# Designing a minibinder for a Thiotrichaceae WGR domain-containing protein

The target is a WGR domain-containing protein from Thiotrichaceae, possibly just one domain of it.

Target sequence: MIKIWINKKTRRHYTAHFQEDLLGDLILVQSWGSLDSGVGRIQKRLMQNKREGFLAVEAISRTRKKHKYTLINKEAKSGQ

Starting minibinder: SDALATELQKLMYKAAKYVKEGIDPEGAAEALAIIKEGEKEVDDEDDRDILAEFIKQREAGNKLYIKQSVILNPNQ

Modelled complex:
């Protein structure tokens, strides 16, 4: 799963995806920053399980919509 | 503002590590207080949201385990 949001007015991006580390731990990876400069930040959070991970992404989605971000890769997953 | 957000995010990572490892509860509490005051001065709303979520989880008594916090600068 990967979600990518863009705010065209401010020209910023926000992404959320999961990684599995070498220990088998589920990691939520978030990154955000400027589309123009490429300057930004990454945070990696340890998730206790997949359910916590999905709930976190749903909260991120609500916040990004509140800040007028548009999800740009929504239809890439529609066939699943 | 950008420098402030950077310093607060470094402090957030350190505080989360203290909570995860069960060490330095005084340092973790001090870090939370500094983050709460500094978060108000952060301009970038995405940076504020990350800090605000940390504050919310810690005040609710929840753990938030941060494995990595990195700054991207493609012009380095």
């Amino acid at each position: 799963m990967i979600k990518i949001w863009i705010n065209k007015k401010t020209r910023r991006h926000y992404t959320a995806h999961f990684q599995e580390d070498l220990l088998g731990d589920l990691i939520l990876v978030q990154s955000w920053g400027s589309l123009d400069s490429g300057v930004g930040r990454i945070q990696k959070r340890l998730m206790q399980n997949k359910r916590e991970g999905f709930l976190a992404v749903e909260a991120i989605s609500r916040t990004r919509k509140k800040h007028k971000y548009t999800l740009i890769n929504k239809e890439a997953k529609s066939g699943q | 503002s950008d420098a402030l957000a950077t310093e607060l995010q470094k402090l957030m990572y350190k505080a989360a590590k203290y909570v995860k490892e069960g060490i330095d509860p005084e340092g973790a509490a001090e870090a939370l207080a500094i983050i709460k005051e500094g978060e108000k001065e952060v301009d970038d709303e995405d940076d504020r949201d990350i800090l605000a979520e940390f504050i919310k989880q810690r005040e609710a008594g929840n753990k938030l385990y941060i494995k990595q916090s990195v700054i991207l600068n493609p012009n380095q």

All structures and effects here are computed, and none has been confirmed by experiment.

## Helix 3 and the target's Trp32

The first candidate carries the binder mutations E7R and I50M, and it is predicted to bind more tightly than the start. Position 7 makes no lasting contact with either side chain. In helix 3, Ile50 rests against the target's Trp32, while the longer, more flexible Met50 also reaches Gln43, a plausible source of the gain. The binder's Gln9 adds a hydrogen bond to target Arg41. Both mutations carry forward in the best design so far.

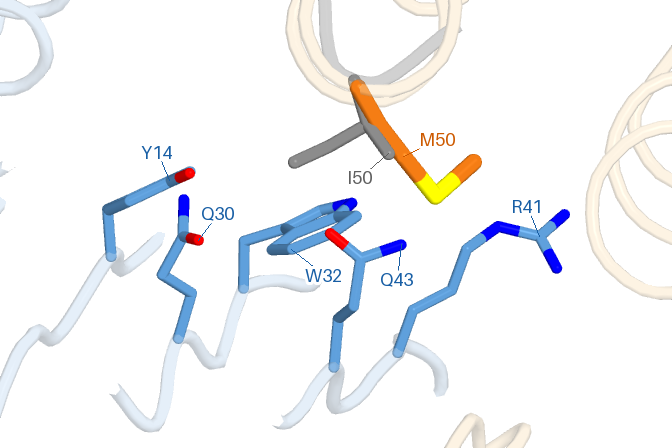
I50M near target Trp32, Arg41 and Gln43, with the old side chain gray, the new one orange and target residues blue. Here and below, any dashes link polar atoms that lie close in one sampled model; only those that persist from model to model count as bonds in the text.

Adding D46E, M50L and S69A is predicted to weaken binding sharply, so all are dropped. The candidate has no reliable placement on the target. The binder's Asp46 normally forms salt bridges with target Arg12 and Arg64, hydrogen-bonds to Tyr69 and nestles against Tyr14 and Trp32. Glutamate keeps the charge but may be too long for that site, though the other mutations could also matter.

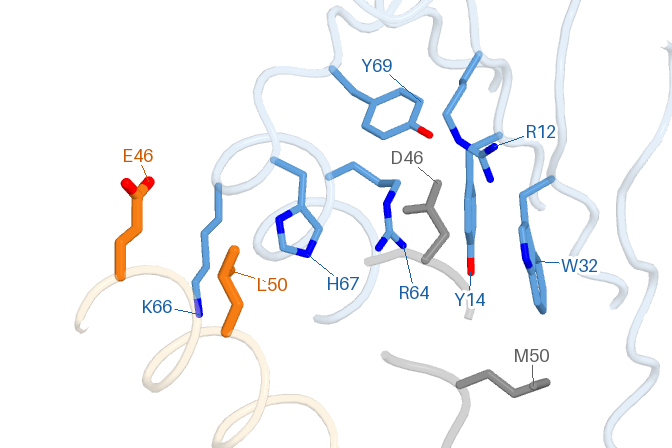
D46E and M50L, overlaid on the earlier pose, near target Arg12, Trp32, Arg64 and Tyr69.

## The binder's two ends and the helix 3 carboxylates

D2Q, I66Q and P74L together are computed to be unfavorable and are not kept. In helix 1, Gln2 still hydrogen-bonds to target Arg41 but cannot form the salt bridge that Asp2 does. Gln66 gives up the contact with target Gln43, and Leu74 those with Gly38 and Val39. The binder shifts, and its Tyr65 loses a backbone pairing with target Leu46.

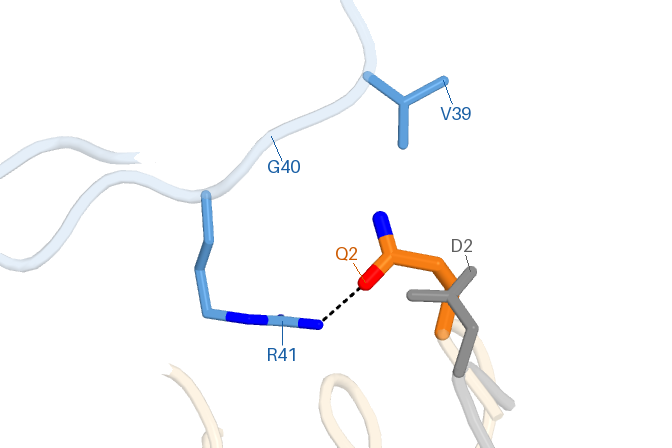
D2Q beside target Val39, Gly40 and Arg41.

With D2N, E45R and E53D, the binder is predicted to bind much more weakly, and the set is discarded. The modelled complex is too uncertain to read. Asn2 removes a charge facing target Arg41, and Arg45 replaces a glutamate that hydrogen-bonds to target His67. Both changes may make the binder a poorer match for a basic surface.

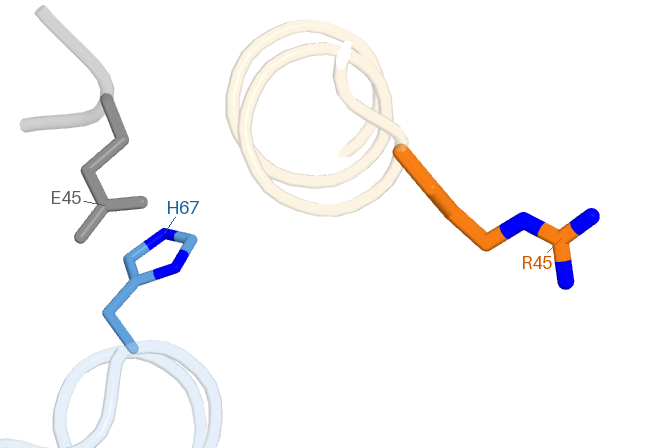
E45R next to target His67, with the variant superimposed on the earlier pose.

The combination D49L, V70A and L72P is computed to be strongly unfavorable and is set aside. No dependable binding position emerges. Leucine cannot reproduce the salt bridge from Asp49 in helix 3 to target Arg64, or its hydrogen bond to His67. In the binder's tail, Val70 and Leu72 pair through their backbones with target Ile42 and Gly40, and proline has no amide hydrogen to offer such a pairing.

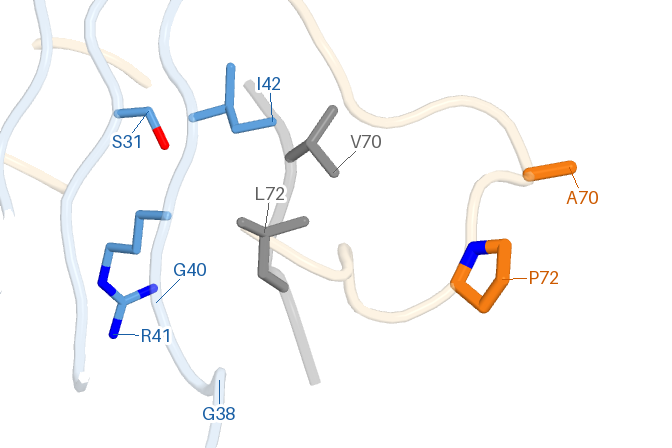
L72P and V70A, laid onto the earlier pose, near target Gly40, Arg41 and Ile42.

A large predicted weakening of binding follows from D44W, D49S and L72Q, which are also dropped. The binder's position is again uncertain. Its Asp44 and Asp49 ordinarily form salt bridges with target Arg12 and Arg64, which neutral replacements cannot do. Gln72 also puts a polar group where leucine lies against target Gly40 and Ile42.

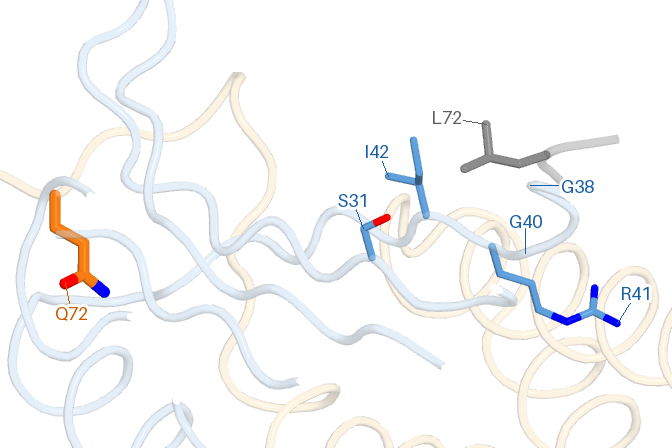
L72Q near target Gly40 and Ile42, shown on the earlier pose.

## Helix 4 and the tail

R58Y, L64E and L72P are predicted to strengthen binding, and this candidate becomes the best design so far. Position 58 stays clear of the target. In helix 4, Leu64 leans on target Arg45, whereas Glu64 hydrogen-bonds to Gln48. Pro72 leaves the old site at target Gly40 and Ile42 and settles against Leu46.

The pose shifts too: binder Gln68 takes over from Tyr65 in pairing with the target's Leu46 backbone, Gln9 bonds to the Ile42 backbone, and Met50 now touches Arg41. The rearrangement may explain the gain, but no single mutation can be credited. Evidently proline is tolerated at 72 in this company.

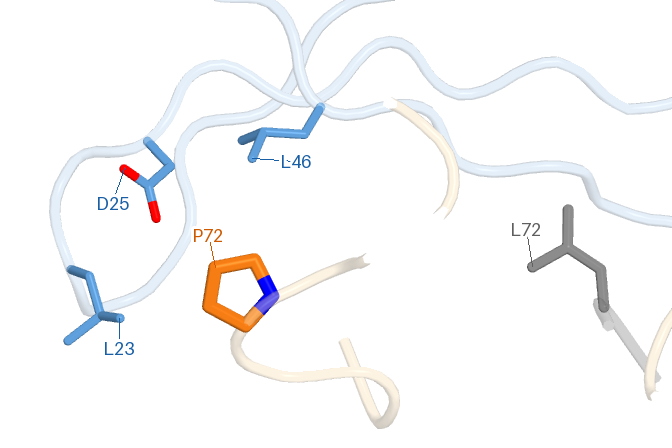
L72P near target Leu23, Asp25 and Leu46, with the old binder laid onto the new pose.

Next come Q68R and Q76E, which are predicted to weaken binding greatly and are not retained. The binder's Gln68 hydrogen-bonds to both Arg45 and Glu52 on the target, a job suited to an amide that can donate and accept. Arg68 keeps the backbone pairing with Leu46 but loses those bonds. At the tail's tip, Glu76 lets go of target Asp21, Leu22 and Lys44, perhaps repelled by the aspartate.

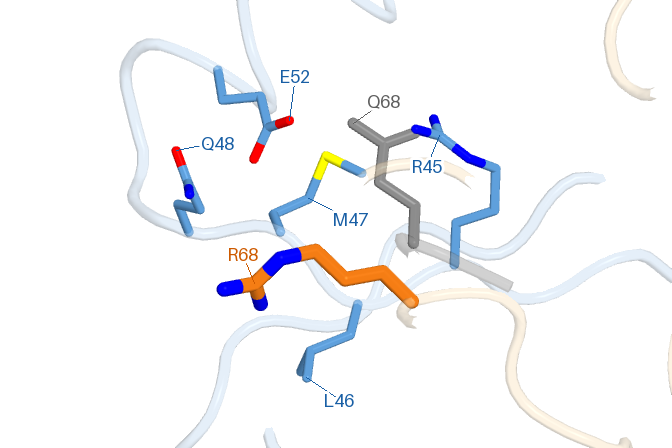
Q68R among target Arg45, Leu46, Met47 and Glu52.

## Around the target's Arg41 and His67

The candidate with M12V, E45Y and D49P is predicted to bind far more weakly and goes no further. It cannot be placed with any certainty. Binder Met12 only grazes the target, so helix 3 is the likelier cause: the carboxylates facing target His67 and Arg64 disappear, and proline may distort the helix.

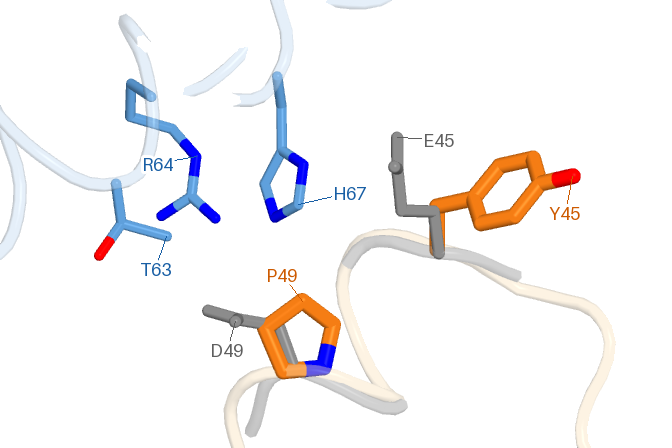
D49P and E45Y, superimposed on the earlier pose, near target Thr63, Arg64 and His67.

A5W, Y13Q and N75Y are computed to be highly unfavorable, leaving the best design so far unchanged. No trustworthy complex results, and the old contacts explain little, since these binder positions touch the target lightly or not at all. Tryptophan might crowd target Arg41, which Ala5 just brushes.

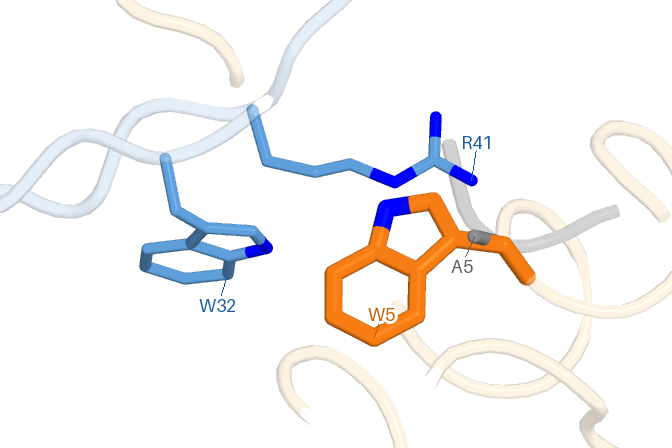
A5W near target Trp32 and Arg41.

## The tail and position 50

Introducing M12H, E64Q and I71R is predicted to weaken binding severely, and none is kept. The binder's location becomes unclear. Its Ile71 normally tucks against target Ile27, Lys44, Arg45 and Leu46, where a positive arginine seems a poor substitute for a compact hydrophobic side chain. Gln64 could in principle still hydrogen-bond to target Gln48.

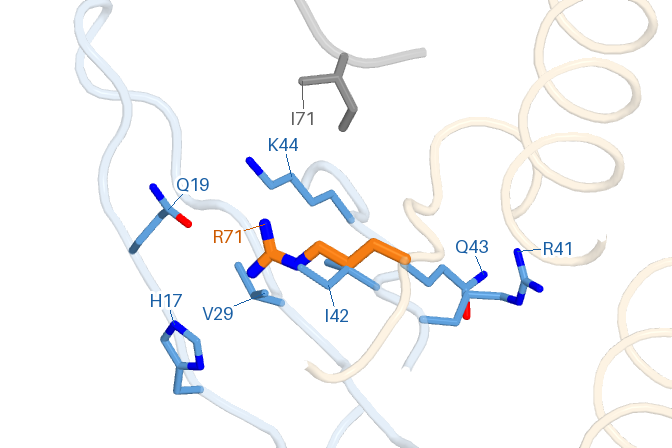
I71R, laid onto the earlier pose, with target residues including Val29, Ile42 and Lys44.

M50I, E64L and P72L restore three starting residues, and the result is predicted to bind much more weakly, so it is rejected. Ile50 keeps target Trp32 but loses Arg41 and Gln43. The pose shifts, with Leu64 returning to target Arg45 and Leu72 to Gly40 and Ile42. Arg7 and Tyr58 remain in the binder, so they appear insufficient to sustain the earlier gains.

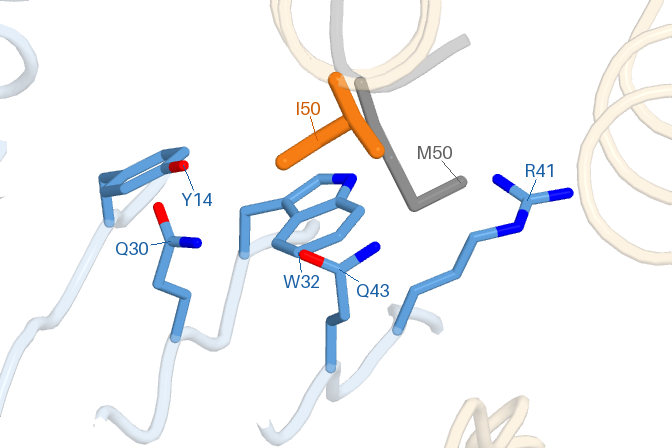
M50I facing target Trp32, Arg41 and Gln43.

## The acidic start of helix 3

Together, D47N, S69G and N75K are computed to be very unfavorable and are left behind. The model offers no credible arrangement. Binder positions 69 and 75 have no stable target contacts, which points toward Asp47, a residue that hydrogen-bonds to target Trp32 and forms a salt bridge with Arg41. Asparagine has a similar shape without the charge, though Gly69 could also loosen helix 4.

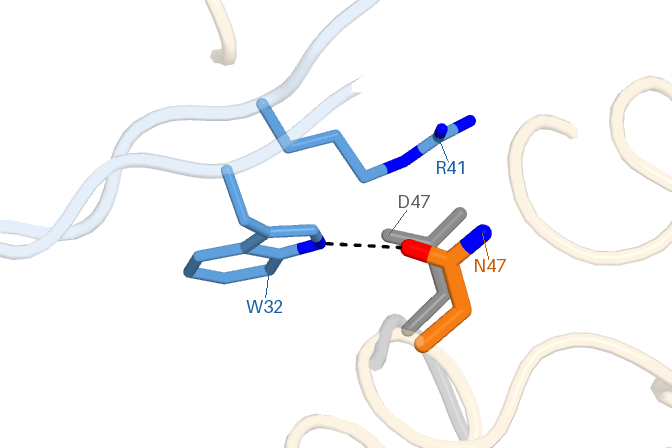
D47N beside target Trp32 and Arg41.

D46Y, M50D and Q76H are predicted to weaken binding substantially and are not adopted. The binder sits in a different pose. Tyr46 still meets target Tyr14 and Trp32 and hydrogen-bonds to Gln30, but the links to Arg12, Arg64 and Tyr69 are gone. Asp50 gains a salt bridge to target Arg41, apparently too little to compensate, and His76 leaves the tail's former site.

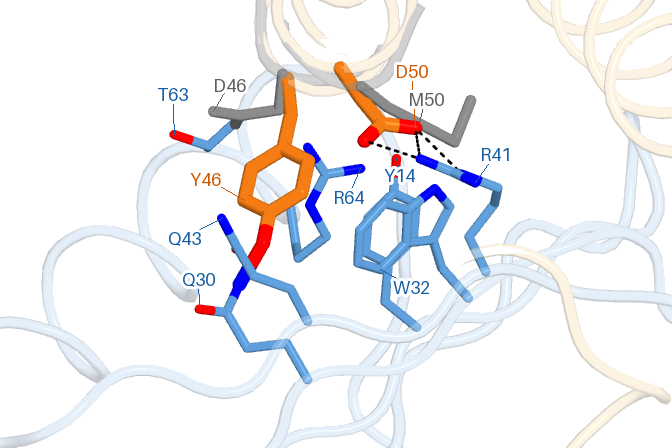
D46Y and M50D near target Tyr14, Gln30, Trp32 and Arg41, with the old binder laid onto the new pose.

## The edges of the interface

With D2I, E64S and Y65W, the candidate is predicted to bind far more weakly and is dropped. Ile2 preserves the backbone hydrogen bond to target Arg41, and Trp65 lies against Arg45 as tyrosine does. Ser64, however, loses target Gln48, probably for lack of reach. Binder Gln68 and Gln76 also shed contacts, suggesting that this end of the interface loosens.

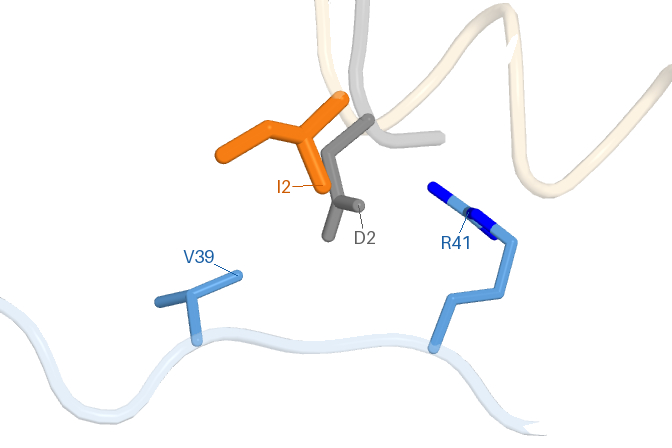
D2I next to target Val39 and Arg41.

The trio A5V, D44G and E64T is computed to be markedly unfavorable and is discarded. Val5 gains contact with target Arg41, but binder Asp47 no longer sits as snugly against that arginine. Gly44 forfeits the salt bridge to target Arg12. Thr64 touches target Gln48 without hydrogen-bonding to it, and binder Gln68 loses its hold on Arg45.

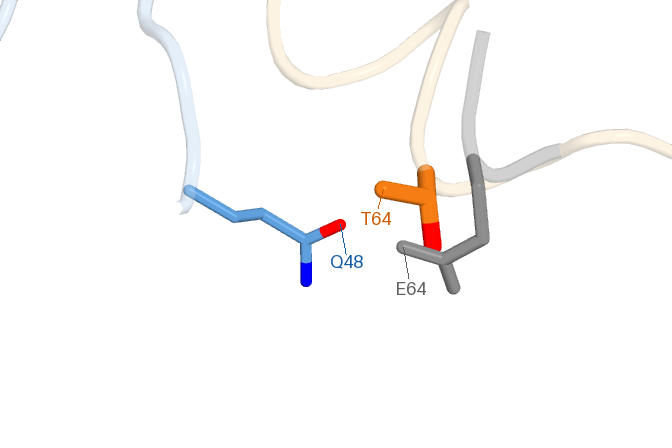
E64T beside target Gln48.

## The target's Arg12 and Trp32

D44R with M50L is predicted to weaken binding by a wide margin, so neither stays. Binder Arg44 places a positive charge beside target Arg12, likely turning attraction into repulsion. Leu50 keeps target Trp32 and Gln43 but falls short of Arg41. Farther away, binder Gln68 and Gln76 lose contacts too.

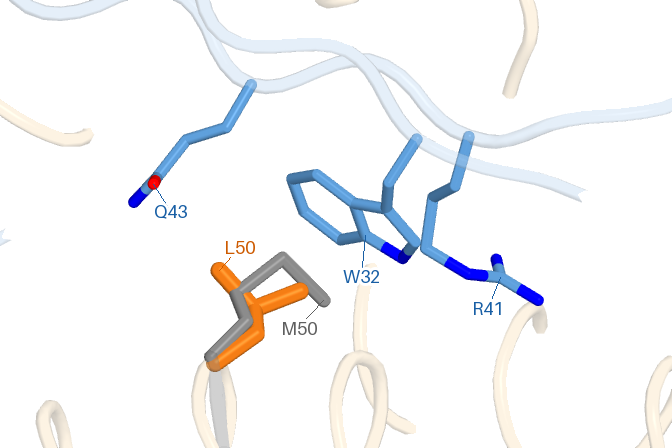
M50L near target Trp32, Arg41 and Gln43.

Replacing two neighboring aspartates, D46Q and D47S, is computed to be deeply unfavorable, and the pair is rejected. No convincing complex forms in the prediction. Both replacements are polar, but neither can make the salt bridges to target Arg12, Arg64 and Arg41. This suggests that hydrogen-bonding ability alone is not enough here.

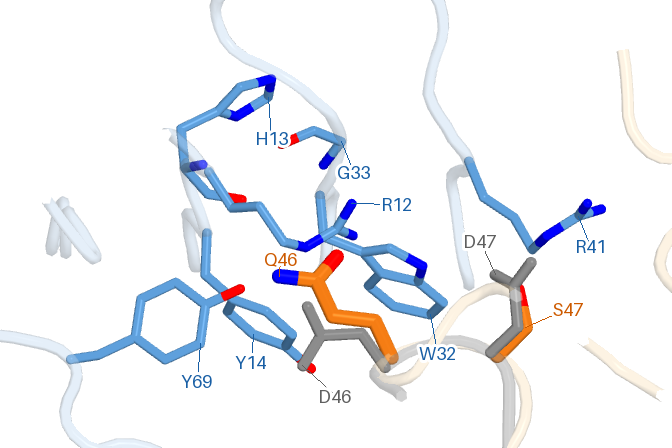
D46Q and D47S, overlaid on the earlier pose, near target Arg12, Tyr14, Trp32 and Arg41.

The candidate carrying M50F and I71L is predicted to bind much more weakly and is not kept. Phe50 touches target Trp32, Arg41 and Gln43, just as methionine does. Leu71, though, loses the whole patch that isoleucine occupies, and binder Gln68 and Gln76 lose hydrogen bonds. Side-chain shape at 71 may matter, although an effect of the bulkier Phe50 cannot be excluded.

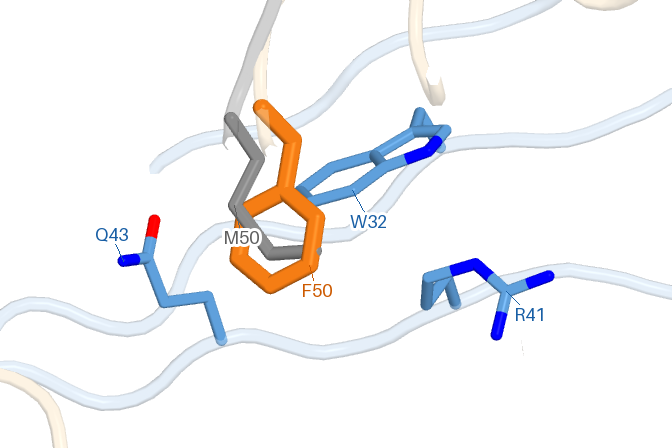
M50F against target Trp32, Arg41 and Gln43.

## What this target wants from a binder

The best design overall carries E7R, I50M, R58Y, L64E and L72P. It is predicted to bind far more tightly than the start, with a confidently modelled interface.

Final sequence: SDALATRLQKLMYKAAKYVKEGIDPEGAAEALAIIKEGEKEVDDEDDRDMLAEFIKQYEAGNKEYIKQSVIPNPNQ

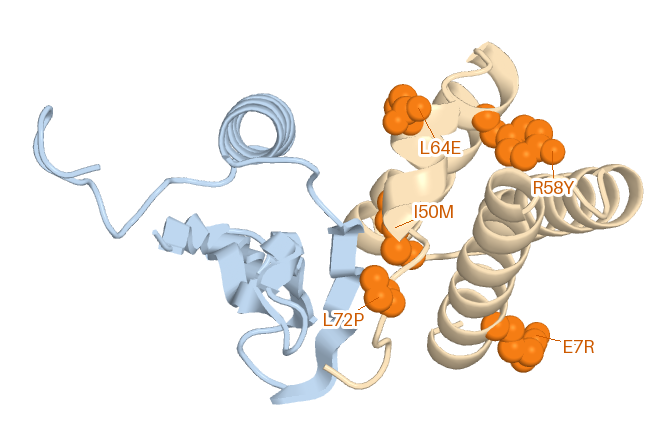
The final complex, with the target pale blue, the binder pale orange and side chains that differ from the start as orange spheres.

The predictions favor an acidic cluster at the start of the binder's helix 3. Asp44 faces target Arg12, Asp46 spans Arg12 and Arg64, Asp47 meets Arg41 and Trp32, Asp49 meets Arg64, and Glu45 hydrogen-bonds to His67. Beside them, a flexible methionine at 50 covers Trp32, Arg41 and Gln43. From helix 1, the Asp2 backbone and the polar Thr6 and Gln9 also engage target Arg41.

At the binder's other end, the predictions favor Glu64 reaching target Gln48, Tyr65 lying on Arg45, and the Gln68 amide linking Arg45 and Glu52. The tail does best with a branched, hydrophobic Ile71 and Pro72 against target Leu46, and a neutral Gln76 near Asp21.

They argue against neutralizing or reversing the acidic cluster, lengthening Asp46, shortening Glu64, or putting arginine at 68 or 71. Since every candidate changes several residues at once, the support for the overall pattern is firmer than for any single position.